Refining a nanobody against a DUF4139 domain-containing protein

The starting design is a 113-residue nanobody that lies along a strand of its target, a DUF4139 domain-containing protein from Chloroflexota. Every structure and binding outcome described here is a computational prediction, not a measurement.

Target sequence: MGDKRRIHYGYKIEIENLRDTPQTIFVRDHIPVPRDEQIKVKLEASEPKPSEQSNLNQLEWKMTINANSKQTIKYEFSVEHPRVMDVVGLP

Starting nanobody: QVQLQESGGGLVQPGGSLRLSCAASGTSSISHAVGWYRQAPGKERELVASIIADGRTIYAESVEGRFTISRDNVKNTLYLQMNSLKPEDTAMYYCRDRFTGSWGQGTQVTVSS

This is the structural model for those sequences.
Amino acid sequence: MGDKRRIHYGYKIEIENLRDTPQTIFVRDHIPVPRDEQIKVKLEASEPKPSEQSNLNQLEWKMTINANSKQTIKYEFSVEHPRVMDVVGLP
Amino acid sequence: QVQLQESGGGLVQPGGSLRLSCAASGTSSISHAVGWYRQAPGKERELVASIIADGRTIYAESVEGRFTISRDNVKNTLYLQMNSLKPEDTAMYYCRDRFTGSWGQGTQVTVSS
């Protein structure tokens, strides 16, 4: 868009269960918290969806991983801000 | 090659605490994905906790709320603070570099009356 910039960030988290039985785990991550009302941070996609997202953009996945299996979380978020604004603290 | 050396294991009563350390040596850093696994007698190794390269964390449900993973990049050392220990936590605890797949030699934790 003409007067705004949007940046997309993609992440992949891999977890492996080495047991012969399922294992339940908690994965915790976070995305930026905007410090200015003109900055917008949005979780665009997550597979699987987070079990919880807090008002401080803390993400939690509670997952059960099958025996001798790997599980992957893929998520994407965006940061949108005015082009004239110099934003710091991004990934 | 990264060498991983665990320490801090021991015998402790139920409800007690221990802090495990994993020192990485060589030119490598623990700034990438590293974690703690454990193996009880007659069982397979299981994930306990892991730190992803930017400080993001994973915990097994069995230890969530009781154990805290952390690292000290200056000392190149990974830690596991284990509180409210239970007999079910008795195991050999291993540090693993998930990027290279390397394992430490392990440190024994025994929780017994």
């Amino acid at each position: 868009m003409g007067d705004k910039r949007r940046i997309h960030y993609g992440y992949k988290i891999e977890i492996e269960n080495l047991r012969d039985t399922p294992q339940t785990i908690f994965v915790r991550d976070h995305i930026p918290v905007p410090r200015d009302e003109q900055i917008k941070v949005k979780l665009e996609a997550s597979e699987p969806k987070p079990s919880e997202q807090s008002n401080l953009n803390q993400l939690e996945w509670k997952m059960t991983i099958n025996a001798n299996s790997k599980q992957t979380i893929k998520y994407e978020f965006s940061v949108e801000h005015p082009r004239v604004m110099d934003v710091v603290g991004l990934p | 090659q990264v060498q991983l050396q665990e320490s801090g294991g021991g015998l402790v009563q139920p409800g007690g605490s221990l802090r495990l350390s994993c020192a990485a040596s060589g030119t490598s850093s623990i700034s990438h994905a590293v974690g703690w696994y454990r193996q009880a007698p007659g069982k397979e190794r299981e994930l306990v906790a892991s730190i992803i390269a930017d400080g993001r964390t994973i915990y097994a449900e069995s230890v969530e709320g009781r154990f805290t993973i952390s690292r000290d990049n200056v000392k190149n050392t990974l830690y596991l603070q284990m509180n409210s220990l239970k007999p079910e936590d008795t195991a050999m605890y291993y540090c693993r570099d998930r990027f290279t797949g390397s394992w430490g030699q392990g440190t024994q934790v025994t929780v017994s009356s």

Residues are numbered sequentially along each chain, not by an antibody scheme. The binder's T57 and Y59 in CDR2 and E61 in the framework form backbone hydrogen bonds with the target's R28, F26 and T24, respectively, while binder I58 rests on target I25 and V27. Salt bridges surround this core, joining binder E46, R56, E61, E64 and R96 to target R19, D29, K62, R28 and E16, in that order. The binder's Y37 and W103 lie against L18 in a target loop. Each round modifies the running best, initially this design, and is compared with it.

The first round tries Y59R in CDR2, where the tyrosine's backbone pairs with the target's F26. The substitution likely disfavors complex formation strongly, and no reliable pose emerges. Arginine could make the same backbone bond, so the side chain is the probable cause: it trades an aromatic ring for a positive charge near the target's R28.

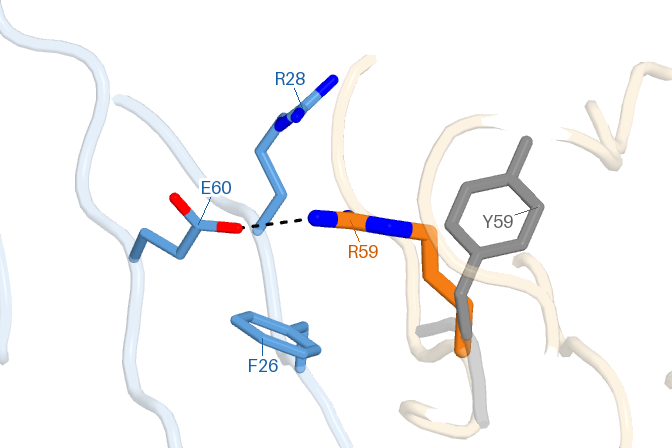
Y59R near target F26, R28 and E60, with the old side chain in gray, the new one in orange and target residues in blue. These views use one predicted model apiece and draw its polar contacts as dashes; a bond that most other predictions lack is treated as absent in the text.

Round two combines A53G and R56T in CDR2. A53 has no lasting target contact, while R56 lies against the target's D29 and forms a salt bridge with it. After these substitutions, the binder is expected to bind far more loosely, and it cannot be placed with confidence. Losing the salt bridge could be responsible, as could added flexibility from glycine; the two effects cannot be separated.

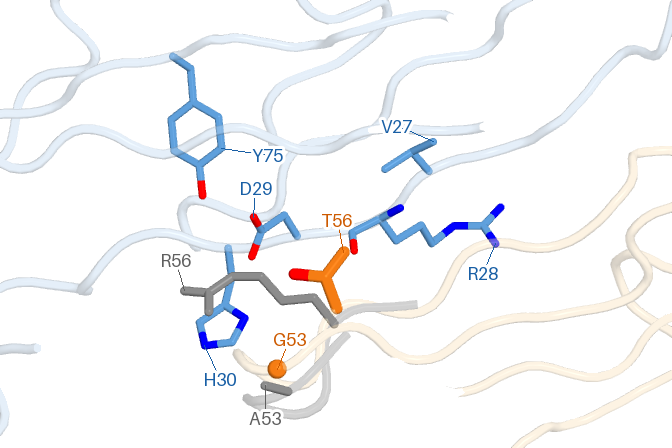
A53G and R56T laid onto the earlier pose, near target V27, R28, D29 and H30.

Round three makes I52L, at a CDR2 residue that only grazes the target's I13. It is likely a major setback, leaving no dependable pose. So light a contact does not explain the loss, though leucine's different branching might disturb the loop. The starting design remains the running best.

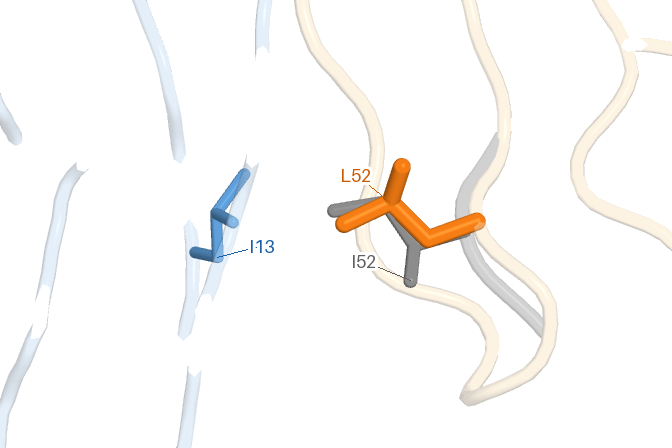
I52L laid onto the earlier pose, beside target I13.

Round four tests R56E, reversing the charge of the binder residue paired with the target's D29. This is predicted to leave the nanobody a much weaker binder, with its placement uncertain. Glutamate would face another carboxylate, plausibly turning attraction into repulsion.

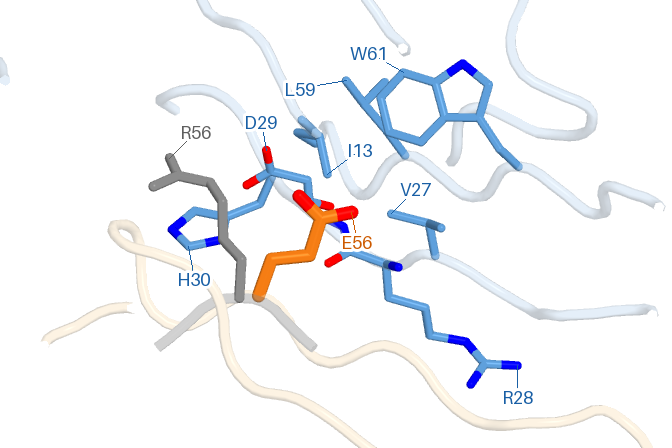
R56E laid onto the earlier pose, near target I13, V27, R28 and D29.

Round five replaces the same salt-bridging arginine with a hydrophobic residue, R56I. The variant is predicted to be a worse binder than the running best. Isoleucine packs against the target's I13 and D29, but the salt bridge is gone, and contacts shift along the target loop, where binder Y37 leaves L18. The new packing apparently does not make up for the lost charge pair.

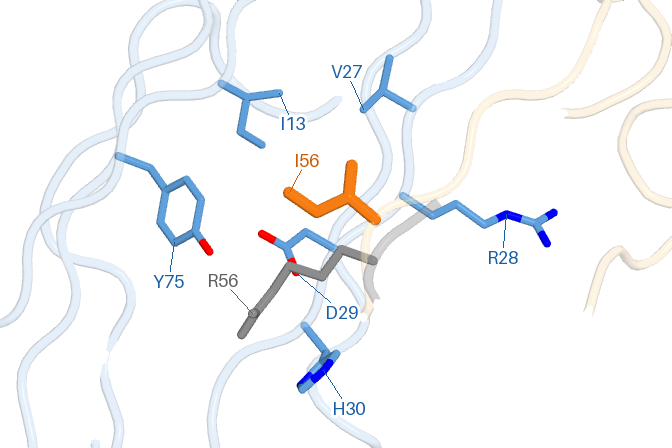
R56I among target I13, V27, R28 and D29.

Round six introduces D54R, at a CDR2 aspartate with no persistent target contact. With it in place, predicted binding rises, and the variant becomes the running best. The arginine reaches the target's Y11. Its long side chain can lie against an aromatic ring, and replacing a negative charge with a positive one probably suits the neighborhood of the target's D29.

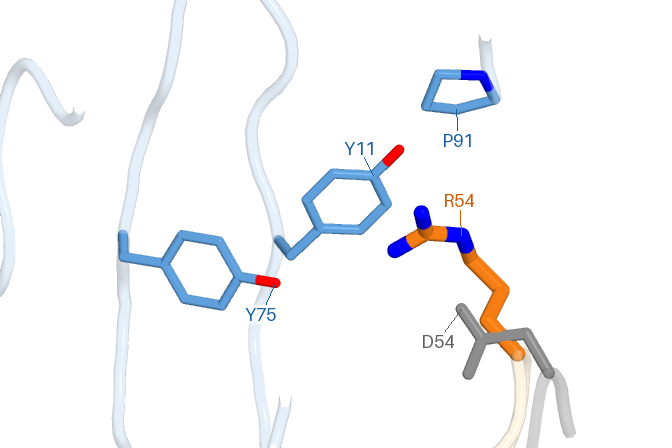
D54R near target Y11, Y75 and P91.

Round seven makes T57I, where the binder's backbone bonds to the target's R28. The substitution likely disfavors complex formation and is dropped. Isoleucine retains the backbone bond, so the contacts offer no clear reason for the decline.

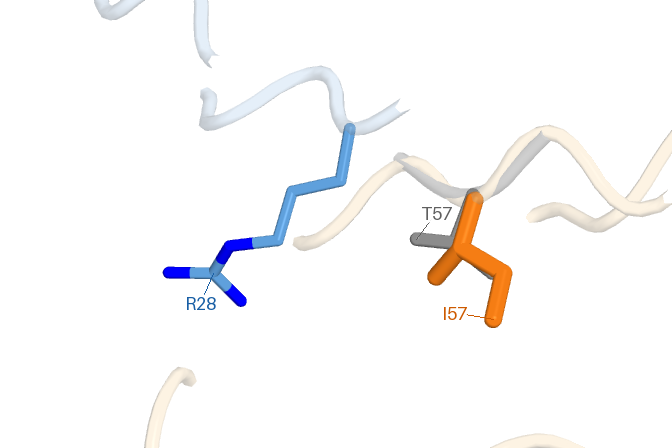
T57I beside target R28.

Round eight tries Y59W, enlarging the aromatic residue whose backbone pairs with the target's F26. After this substitution, the binder is predicted to bind more tightly, and it is the new running best. The backbone bond persists, and the gains appear elsewhere: binder R54 now forms a salt bridge with target D29 and hydrogen bonds with Y75 and the backbone of H30. Binder E44 and R56 give up some contacts. Tryptophan may settle CDR2 in a position that helps R54 reach its partners.

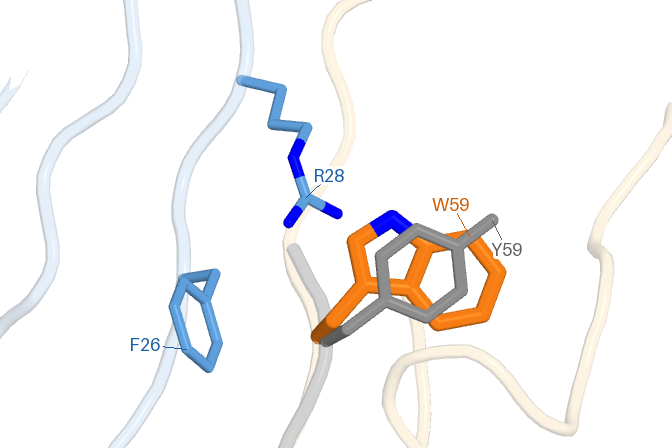
Y59W near target F26 and R28.

Round nine pairs R56P with R98K. R56 currently touches the target's I13 and forms a salt bridge with D29, while R98, in CDR3, hydrogen-bonds to the backbone of the target's E14. The pair is likely an improvement, and both substitutions are carried forward. Proline packs against I13 and D29, lysine only brushes E14, and binder R54 loses its bond to target H30. With R54 now pairing with D29, the arginine at 56 may have become dispensable, and proline may stiffen the loop. Neither substitution is tested alone, so neither can take the credit.

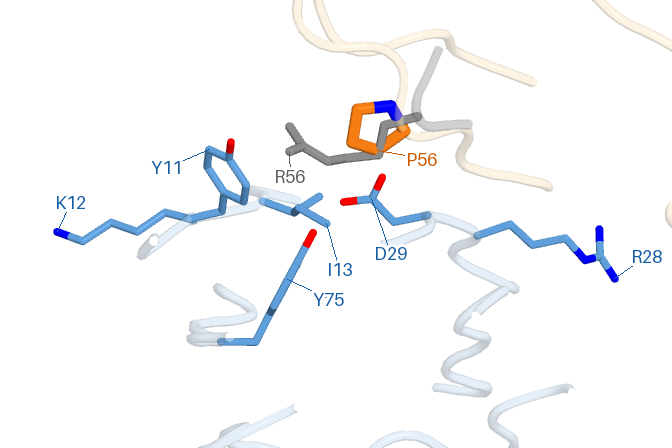
R56P near target Y11, I13, D29 and Y75.

Round ten combines R54G and P56R. R54 engages the target's Y11, D29 and Y75, and P56 rests on I13 and D29. The combination is predicted to leave the nanobody a weaker binder, so it is set aside. The restored R56 forms a salt bridge with D29 and packs on Y11 and I13, but G54 makes only glancing contact and the Y75 hydrogen bond disappears. That missing bond, a more flexible loop, or both could account for the result.

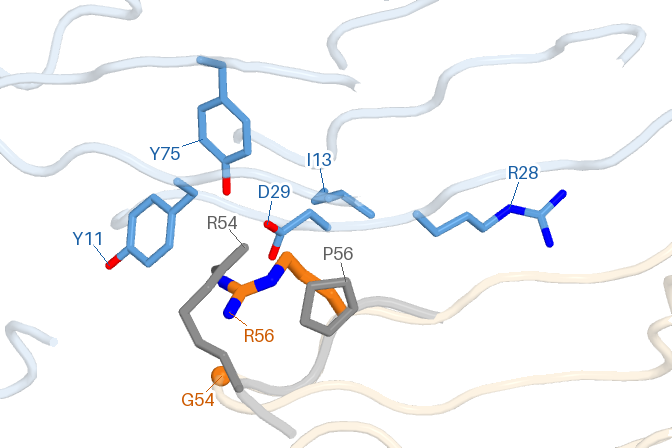
R54G and P56R near target Y11, I13, D29 and Y75.

Round eleven repeats I52L in the current background, where the isoleucine lightly touches the target's I13 and E14. The variant is predicted to be about as good a binder as the running best, and it is not kept. Leucine packs on I13 without evident benefit. The substitution that was so costly in round three is now tolerated, perhaps because the rest of CDR2 is better anchored.

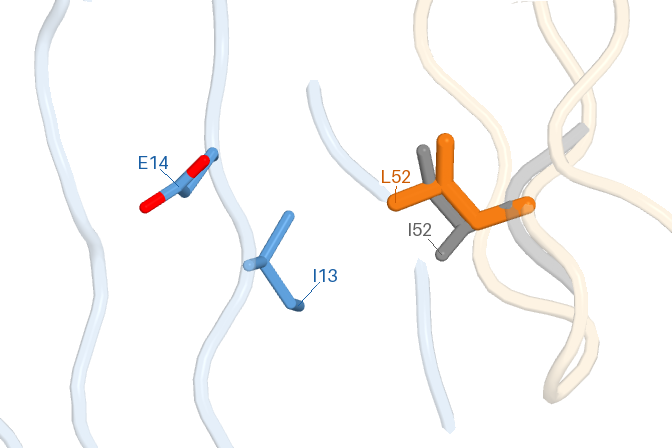
I52L beside target I13 and E14.

Round twelve makes V34T, at a CDR1 valine with no steady target contact. With it in place, predicted binding stays about level, and the running best is unchanged. Threonine does not engage the target either, and its similar shape probably disturbs little.

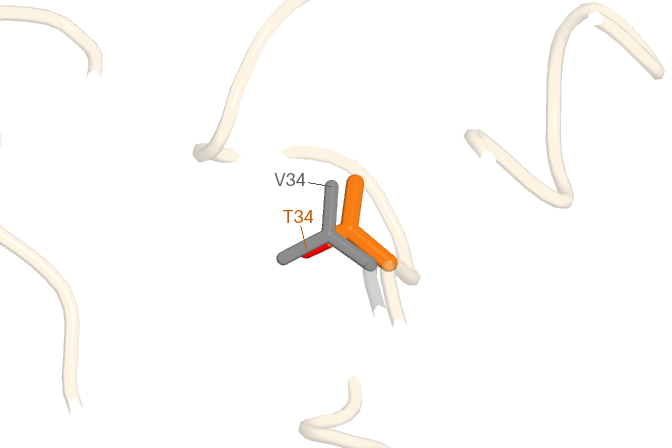
V34T, with no target residue close enough to draw.

Round thirteen combines T57D and W59F, at the binder residues whose backbones pair with the target's R28 and F26. Together they likely disfavor complex formation strongly. Both backbone bonds survive, but binder R54 loses its salt bridge with target D29, and binder E64 comes close to the like-charged target E60. The smaller ring, the added negative charge, or both may shift the binder unfavorably. Both substitutions are discarded.

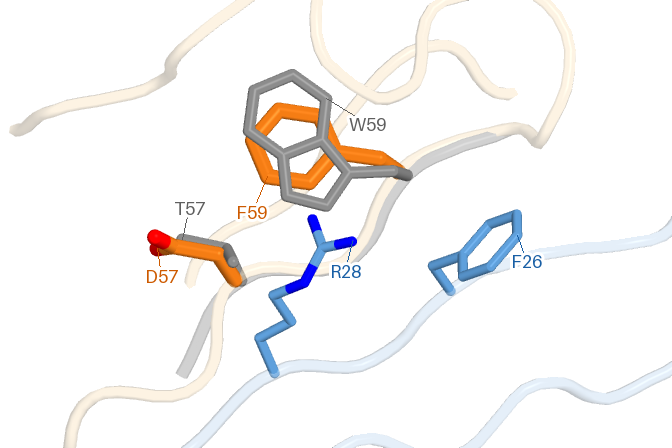
T57D and W59F near target F26 and R28.

Round fourteen tries V34M, giving that noncontacting CDR1 position a longer side chain. Afterward, the binder is expected to bind much as before, and valine stays. Methionine also makes no lasting contact, consistent with a position outside the interface.

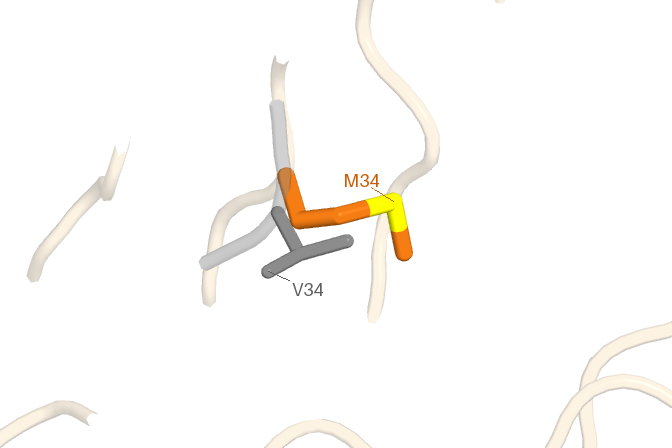
V34M, with no target residue within drawing range.

Round fifteen makes R96E in CDR3. The arginine, which formed a salt bridge with the target's E16 in the starting design, now only skims E16 and L18. The substitution is likely a large setback and is rejected. Glutamate finds no steady partner, and binder Y37 loses its packing on target L18, although W59 gains packing on target F26 and R28. Repulsion from E16 may displace this end of the interface, since charges can act without close contact.

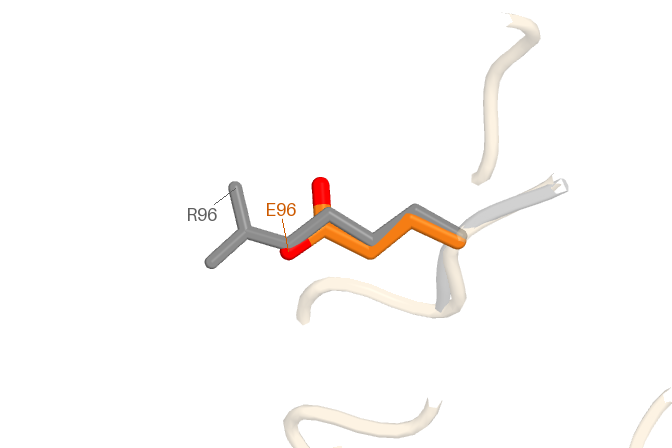
R96E, with the old binder laid onto the new pose and no target residue close enough to draw.

Round sixteen tests T57F, again at the residue backbone-bonded to the target's R28. It is predicted to leave the nanobody a roughly equally good binder, and it is not adopted. The backbone bond holds and binder W59 gains packing on target F26 and R28, but binder E64 loses its packing and salt bridge with R28. These changes may cancel out.

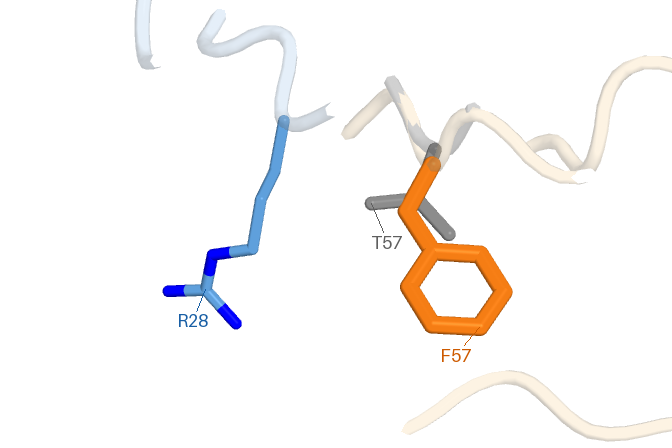
T57F beside target R28.

The best design overall is the one from round nine, carrying D54R, R56P, Y59W and R98K. It is predicted to bind far better than the starting design, with a confidently modelled interface.

Final nanobody: QVQLQESGGGLVQPGGSLRLSCAASGTSSISHAVGWYRQAPGKERELVASIIARGPTIWAESVEGRFTISRDNVKNTLYLQMNSLKPEDTAMYYCRDKFTGSWGQGTQVTVSS

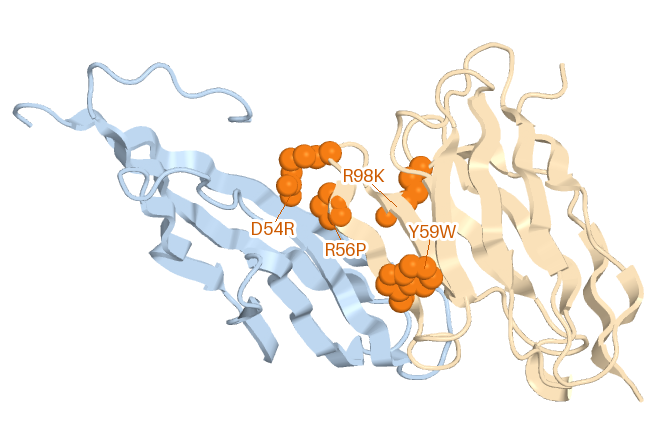
The final complex, with the target in pale blue, the binder in pale orange and the side chains that differ from the start as orange spheres.

Against this target, the predictions favor a binder that pairs its backbone with the strand from T24 to R28, through binder positions 57, 59 and 61. Tryptophan does best of the residues tried at 59, and neither isoleucine nor phenylalanine improves on threonine at 57. Binder I58 supplies hydrophobic packing against target I15, I25 and V27. The target's D29 appears to want a positive partner, best provided by an arginine at 54 that also reaches Y11 and Y75. With that arginine present, proline fits at 56, as tested alongside K98.

The favored design also keeps framework contacts that were never varied: acidic E46, E61 and E64 opposite target R19, K62 and R28, and aromatic Y37 and W103 on target L18. The predictions argue against glutamate at binder positions 56 or 96, arginine at 59, the T57D and W59F combination, and leaving the target's D29 without a salt bridge. Position 34 appears to offer little, while the tolerance of position 52 depends on the rest of the design.